The target is threonylcarbamoyl-AMP synthase from Aliikangiella.

Target sequence: MLSRESINNAVDAVRAGGVIAYPTESVYGLGCDPDNNHALNQILAIKRREAHKGLIILVSQIEQAFPYIQKLSSAQLEQITQIEPRATTWLIPRQANVSELLCGQHPKLAVRITQHPVANAICEELNSALVSTSCNLAGEEALTSELQVKTLMPEGIDYVVGGEVGGQSPSRIVDIETGVVVRE

Starting minibinder: MNKYGFVTDDEFNFAYKMGKLLKYISRIDNGVDVEQSKKNIEELLKTFSKEELKLAIKIVEARR

This is the structural model for those sequences.
Amino acid sequence: MLSRESINNAVDAVRAGGVIAYPTESVYGLGCDPDNNHALNQILAIKRREAHKGLIILVSQIEQAFPYIQKLSSAQLEQITQIEPRATTWLIPRQANVSELLCGQHPKLAVRITQHPVANAICEELNSALVSTSCNLAGEEALTSELQVKTLMPEGIDYVVGGEVGGQSPSRIVDIETGVVVRE
Amino acid sequence: MNKYGFVTDDEFNFAYKMGKLLKYISRIDNGVDVEQSKKNIEELLKTFSKEELKLAIKIVEARR
């Protein structure tokens, strides 16, 4: 559940360049520091994913994404910061120096402002963006509990945060530049 | 198709192609580079899957 100790342990692991597993709005996620290529490679290795596949970043506040994205207009900022019941992941033009491990060859980065109590608390304590992707092996269903993660995932996860997933369907995906809804 | 918390390559690519499609349509509507834009649309649509075409049509119709 949400405890100061478990959040602090997760944050310590991320800051040390480790990989954490933590609950999100839908399923358990794998996360790390977006600036740490070793940690990013570890996530990709756990998932048996090629480096060109993009991940997302979670933030508790949009300002935490600013090192990774191009400047947003006032209208875009107003739009993306509205609190909505359904989670939305925004595709935002990225900065050129963002790691290819994070975004592959795509010119945009996927960003979500998380309202999940555990994910939000981790981002708040880090005061920075957190990498996110579903916690699963390639081709398998994403995991939804701490027990599943500890039992089924291979080595390479430095801390598993307890808590309840939100049980939502996968987020909407919207392109901030065009307003195109890529996934409802 | 991964629907659990991250964006697939296909979803990124669709966003990119859809942006180009909307741009070419806007150019035609404004009478700018009309014939080249029509040609560009023809080539672009060859890269859309059946599912992507369905979605693209809905998006274009909603913007009328």
């Amino acid at each position: 559940m949400l405890s100061r100790e478990s959040i602090n342990n997760a944050v310590d692991a991320v800051r040390a360049g480790g990989v954490i597993a933590y609950p999100t709005e839908s399923v358990y996620g794998l996360g790390c520091d977006p600036d740490n290529n070793h940690a990013l490679n570890q996530i990709l290795a756990i998932k048996r994913r090629e480096a060109h596949k993009g991940l997302i970043i979670l933030v508790s506040q949009i300002e935490q994404a600013f090192p990774y994205i191009q400047k947003l207009s006032s209208a875009q900022l107003e739009q993306i910061t509205q609190i909505e019941p359904r989670a939305t992941t925004w595709l935002i033009p990225r900065q050129a120096n963002v790691s290819e491990l994070l975004c592959g060859q795509h010119p945009k980065l996927a960003v979500r402002i998380t309202q999940h109590p555990v994910a939000n608390a981790i981002c708040e304590e880090l005061n920075s963006a957190l990498v996110s992707t579903s916690c699963n092996l390639a081709g398998e269903e994403a995991l939804t509990s701490e027990l599943q993660v500890k039992t089924l995932m291979p080595e390479g996860i430095d801390y598993v945060v307890g808590g309840e997933v939100g049980g939502q369907s996968p987020s909407r995906i919207v392109d901030i530049e065009t307003g195109v809804v890529v996934r409802e | 198709m991964n629907k659990y918390g991250f964006v697939t390559d296909d979803e990124f690519n669709f966003a990119y192609k859809m942006g180009k499609l909307l741009k070419y349509i806007s150019r035609i509507d404004n009478g700018v580079d009309v014939e080249q834009s029509k040609k560009n649309i023809e080539e672009l649509l060859k890269t859309f899957s059946k599912e992507e075409l369905k979605l693209a049509i809905k998006i274009v119709e909603a913007r009328r």

Every structure and outcome described here is a model's prediction, not an experimental result.

The first candidate makes the mutations F6H and A15K in the starting design, the initial template. F6, in the binder's N-terminal loop, rests against the target's R49 and S134, while A15 in helix 1 grazes the target's L91, D175 and V182. Following these mutations, the target is predicted to be bound far worse than by the template. The model cannot place the binder reliably, so there are no new contacts to read. Lysine may be too long for the space around position 15, or histidine too polar for position 6.

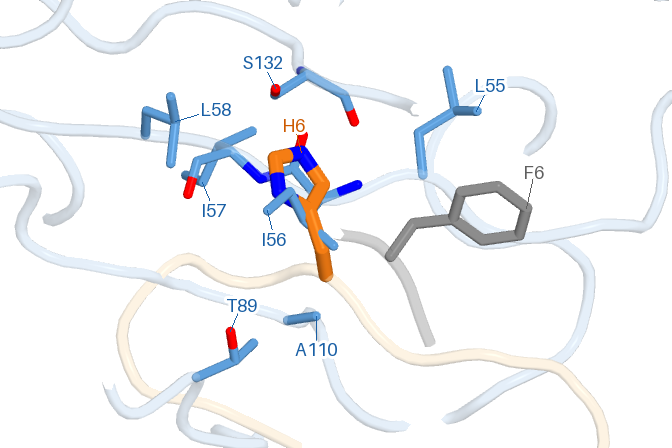
F6H laid onto the template's pose near the target's I56, A110 and S132, with the old side chain gray, the new one orange and target residues blue. Each close-up shows one of several predicted models, with close polar atoms joined by dashes; the text counts only contacts that most of the models share.

Candidate 2 combines G5E, F6Q and E11L. Besides the F6 contacts, this involves G5, which brushes the target's I56 and R112, and E11 in helix 1, which lies against the target's I173 and V182 and forms a salt bridge with R183. For this variant, predicted binding deteriorates. E5 pairs with the target's K47 and hydrogen-bonds to S134, Q6 meets I56 and hydrogen-bonds to R112, and both backbones bond to R183. L11, however, hardly reaches the glutamate's former partners. The new polar contacts probably fail to repay the loss of an aromatic ring and an acid.

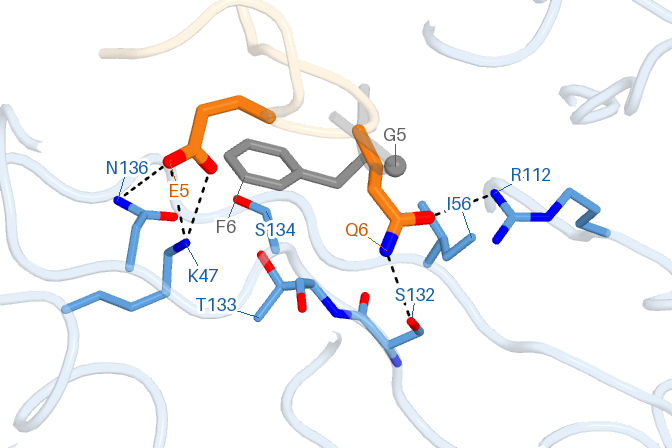
F6Q and G5E among the target's K47, I56, R112 and S134.

Candidate 3 changes helix 1 with F14Q and L22F. F14 covers the target's V182, and L22 lies at the fringe of its T178 and V180. If these mutations are made, the binder is expected to bind far worse. No dependable pose emerges. Glutamine is a poor cover for valine, and a ring at position 22 may crowd its surroundings, so either could be responsible.

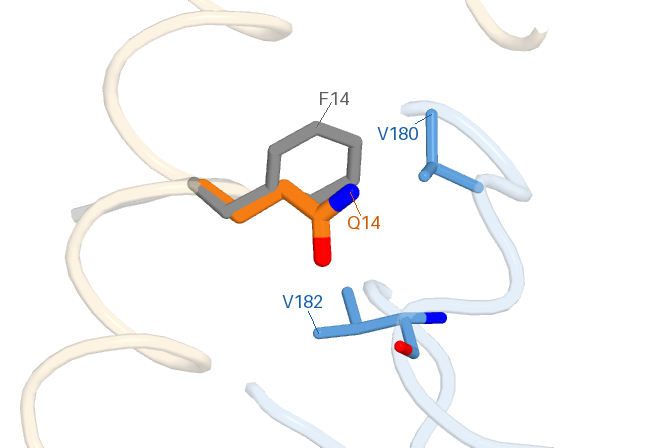
F14Q beside the target's V180 and V182.

Candidate 4 carries L55K and A62E in helix 3. The binder's L55 skims the target's V181 and V182, and A62 has no lasting contact. With these introduced, predicted affinity rises, and the candidate becomes the template. K55 lies along the target's V182 and hydrogen-bonds to its backbone, while E62 stays free. Lysine plausibly suits this spot because it offers both a nonpolar stem and a donor at its tip, though it is not tested alone.

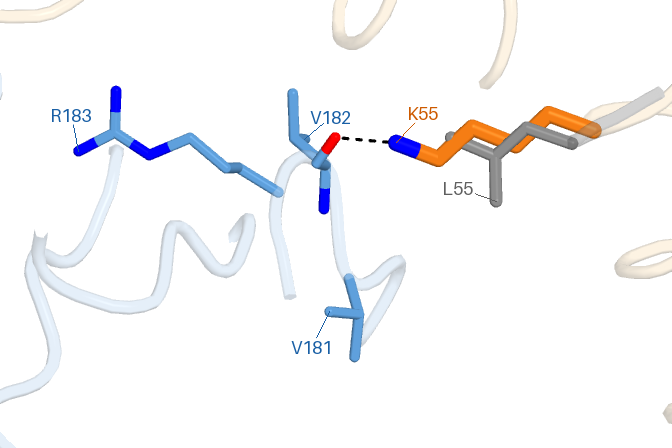
L55K next to the target's V181, V182 and R183.

Candidate 5 pairs G5E with D9E. In the new template, G5 lightly contacts the target's G54, I56 and S132 to S134, and D9 in helix 1 leans on the target's H106 and hydrogen-bonds to it. The predicted binding call is about unchanged, so the template stays. E5 forms a salt bridge with the target's R112 and touches S134, while E9 keeps the H106 bond and reaches K53. These gains may be cancelled nearby, where the binder's N2 loses hydrogen bonds to the target's S134 and N136, and its Y4 leaves the target's S169.

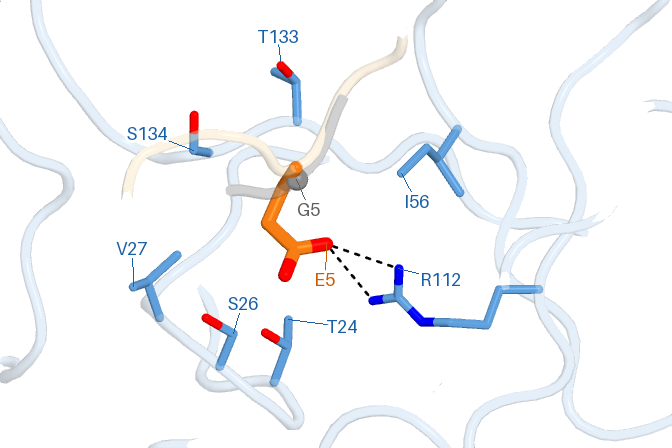
G5E near the target's I56, R112, T133 and S134.

Candidate 6 joins G5E to K54E, at a helix 3 position with no regular target contact. Following these mutations, the target is predicted to be bound about as well as by the template, which is retained. E54 also stays clear of the target. E5 now pairs with the target's R49, and the same N2 and Y4 contacts disappear, which again suggests an even trade.

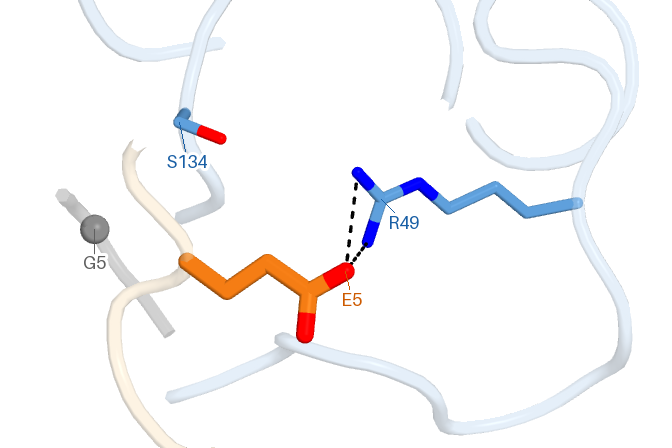
G5E by the target's R49 and S134, with the old binder laid onto the new pose.

Candidate 7 tries G5E with E11D. In this template, E11 touches the target's V182 and pairs with R183. For this variant, predicted binding improves, and both mutations are carried forward. E5 forms a salt bridge with the target's R49 and a backbone hydrogen bond to R183. D11 gives up its R183 pairing but fits against the target's I173 and V182. The N2 and Y4 losses recur, yet the binder's F6, V7 and D9 gain the target's V27, G54 and K53, respectively. Since G5E brings no gain with other partners, the shorter acid may be what lets the loop settle.

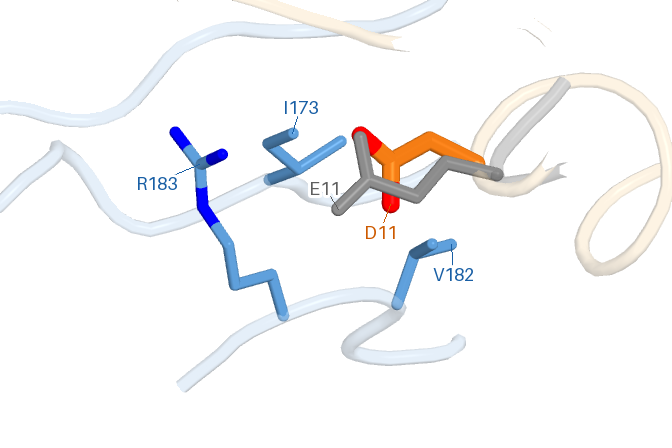
E11D alongside the target's I173, V182 and R183.

Candidate 8 places F12N, A15K and G19N along helix 1. F12 nestles among the target's L91, H106, K108, L109 and A110, while A15 meets the target's D175 and G19 just reaches its T178. If these mutations are made, the binder is expected to bind far worse. The model finds no convincing arrangement. Losing the ring and enlarging two small inward-facing residues could each unseat the helix, and A15K is shared with candidate 1.

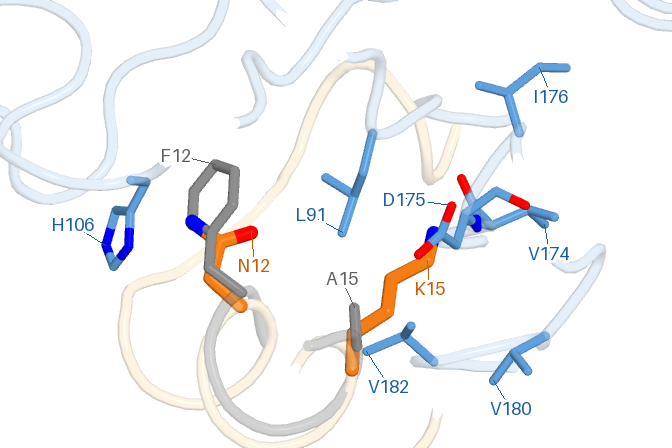
F12N and A15K laid onto the template's pose near the target's L91, H106, D175 and V182.

Candidate 9 tests D9S and F12I. Next to the F12 patch, D9 hydrogen-bonds to the target's H52 and H106 and pairs with its K53. With these introduced, predicted affinity falls. S9 keeps only the H106 bond, and I12 reaches only the target's L91 and H106. Serine lacks the charge, and isoleucine apparently cannot span the patch as a flat ring does.

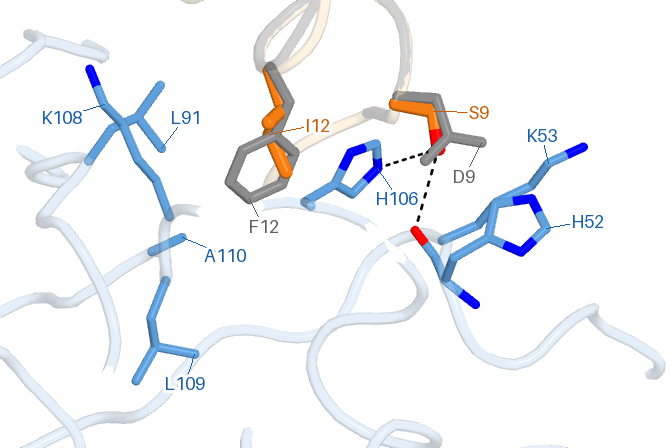
F12I and D9S facing the target's H52, K53, L91, H106 and K108.

Candidate 10 alters the same positions with D9K and F12L and adds Y4N. Y4 lies against the target's V27, A142 and P170, hydrogen-bonds to S26, and bonds through its backbone to S134. The predicted binding call is weaker than the template. N4 retains only V27, K9 grazes the target's H52, and L12 holds only its L91 and H106. The binder's A15 leaves the target's D175, though D11 gains the target's R183 and Y16 its P107. Smaller side chains at 4 and 12, and a positive charge near the target's K53, are all plausible costs.

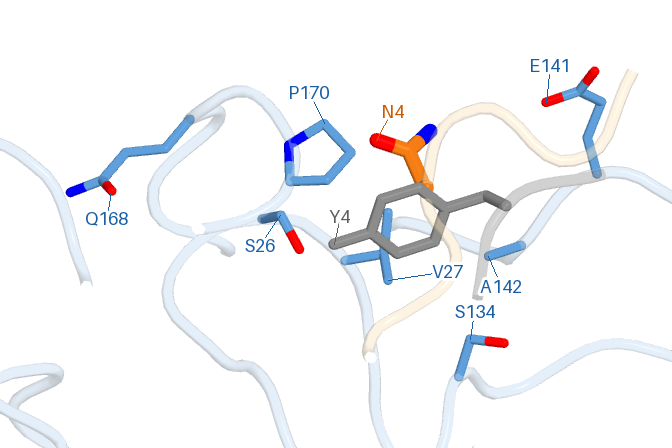
Y4N near the target's S26, V27, A142 and P170.

Candidate 11 makes Y16A in helix 1 and V32E in the loop that follows, where neither residue contacts the target consistently. Following these mutations, the target is predicted to be bound better, and this becomes the template. Neither new residue engages the target, so contacts do not explain the gain. Less exposed hydrophobic surface might favor the binder's own fold.

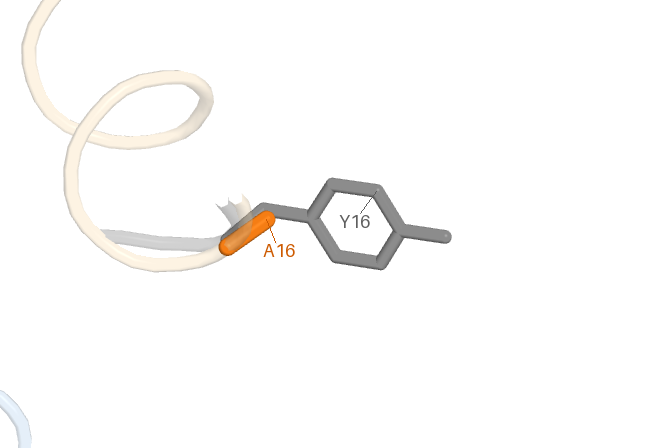
Y16A, with no target residue close enough to be drawn.

Candidate 12 combines V7I with D9K and F12L. V7 sits among the target's G54, I56, A110 and I173. D9 bonds to the target's H52 and H106, and F12 spans its L91, H106, K108 and L109. For this variant, predicted binding deteriorates. I7 keeps the valine's partners, but K9 only rests on H52, L12 loses K108 and L109, and A15 again leaves the target's D175. Added contacts from the binder's F6, D11 and K55 do not compensate. The resemblance to candidate 10 points toward the shared D9K and F12L.

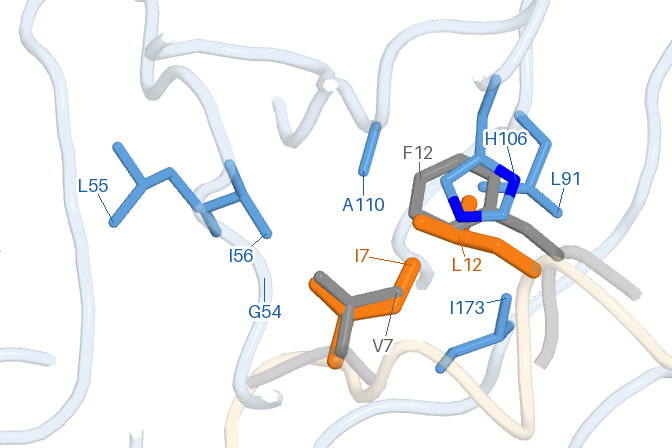
V7I and F12L among the target's G54, I56, L91, H106 and I173.

Candidate 13 carries F6S and D9L. F6 now sits against the target's V27, I56 and S132 to S134, with a backbone hydrogen bond to R183, while D9 holds the two target histidines. If these mutations are made, the binder is expected to bind worse. S6 keeps only the backbone bond, and L9 scarcely meets the histidines. The pose shifts: E5 gains the target's R112 but loses its R183 bond, V7 leaves the target's G54, and F12 leaves its K108. The ring and the acid probably help hold the loop in register.

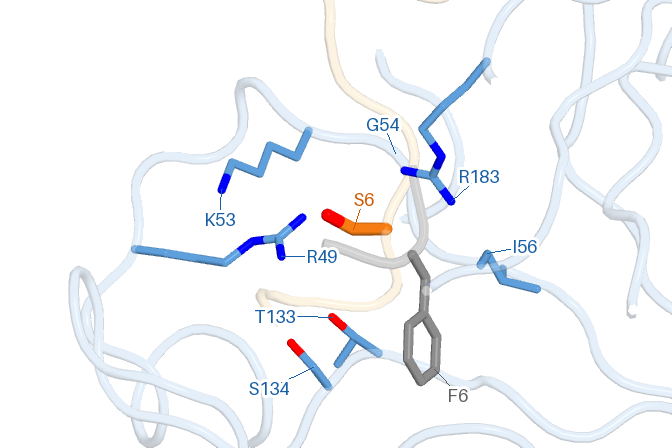
F6S near the target's I56, T133, S134 and R183.

Candidate 14 introduces N2R, L22Y and I59W. N2 has no persistent contact in this template, L22 brushes the target's V180, and I59 in helix 3 rests on that valine. With these introduced, predicted affinity falls sharply. R2 grazes the target's E141, Y22 meets its T178, and W59 keeps V180 while hydrogen-bonding to the T178 backbone. The binder's R63 loses its own bond to that backbone, although F14 gains the target's V180 and K58 its E184. The contacts do not explain so large a drop, but the bulky rings may crowd this target loop.

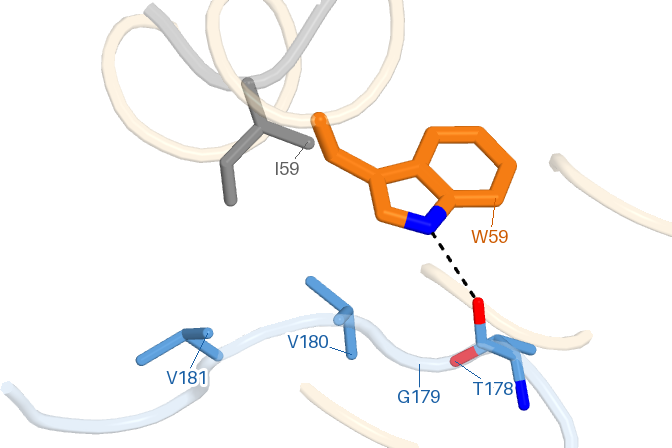
I59W beside the target's T178, G179, V180 and V181.

Candidate 15 makes Y4Q, F12I and F14I. Y4 touches the target's V27 and P170 and bonds through its backbone to S134, F12 fills the patch by the target's L91, and F14 covers its V182. The predicted binding call is much weaker than the template. Q4 moves to the target's A142 and bonds to its backbone, I12 keeps only H106, and I14 hardly reaches V182. A15 loses the target's D175, while D11 regains its R183. Removing these rings together likely strips away too much nonpolar contact.

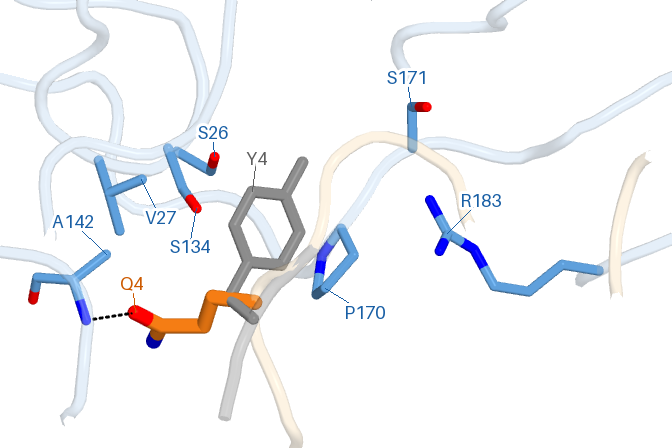
Y4Q near the target's V27, S134, A142 and P170.

Candidate 16 pairs Y4F, at that same loop position, with A15L, where alanine sits against the target's D175. Following these mutations, the target is predicted to be bound far worse. The binder has no trustworthy placement. Y4F removes only a hydroxyl, whereas every enlargement of A15 has come with a lost pose, so crowding at 15 is the likelier cause.

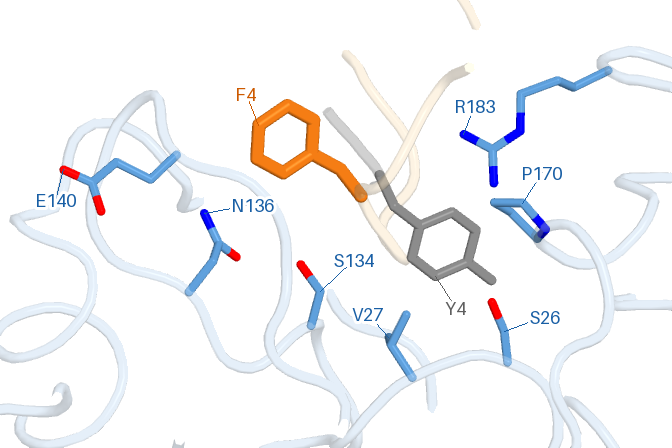
Y4F near the target's S26, V27, S134 and P170.

Candidate 17 combines M1N with Q36E and S37T. M1 brushes the target's E141, and the two helix 2 residues make no regular contact. For this variant, predicted binding improves, and it becomes the template. N1 lightly touches the target's G139 and E141, while E36 and T37 stay away. Such small contact changes leave the gain unexplained.

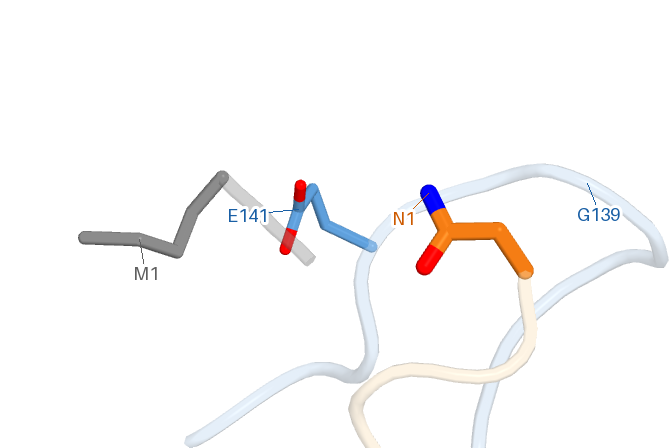
M1N by the target's G139 and E141, with the old binder laid onto the new pose.

Candidate 17 is the best design overall, carrying M1N, G5E, E11D, Y16A, V32E, Q36E, S37T, L55K and A62E. It is predicted to bind far better than the starting design, and its interface is modelled with confidence.

Final sequence: NNKYEFVTDDDFNFAAKMGKLLKYISRIDNGEDVEETKKNIEELLKTFSKEELKKAIKIVEERR

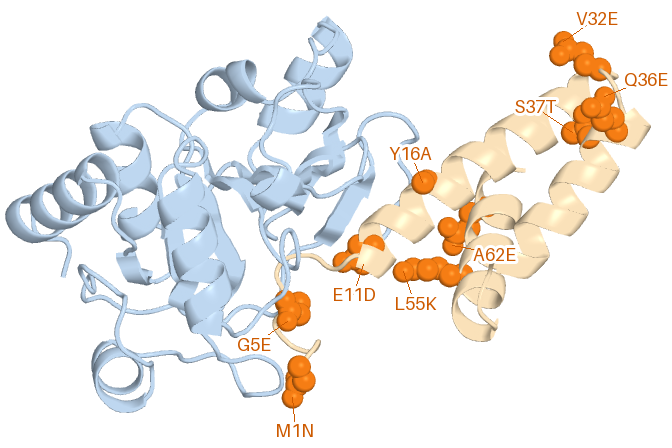
The final complex, with the target pale blue, the binder pale orange and side chains that differ from the start as orange spheres.

The predictions favor a binder anchored by its N-terminal loop and helix 1, although every candidate changes several residues, so individual roles are inferred. Aromatic rings suit binder position 4 against the target's V27 and A142, position 6 against V27, I56 and S132 to S134, position 12 against L91, H106, K108 and L109, and position 14 over V182. A branched nonpolar residue at 7 fits the target's G54, I56, A110 and I173.

Acids are favored around these anchors: glutamate at binder position 5 toward the target's R49, together with aspartate at 11, and either acid at 9 toward the target's H106. A salt bridge from position 11 to the target's R183 appears dispensable. Along the target's T178 to V182, the favored design keeps M18 and I59 on V180, with K55 and R63 donating hydrogen bonds to the target backbone.

The predictions argue against enlarging the binder's A15, trading its interface rings for smaller side chains, removing the acid at 9, or adding bulky rings at 22 and 59. Polar or small residues away from the interface accompany several gains, for reasons the contacts do not reveal.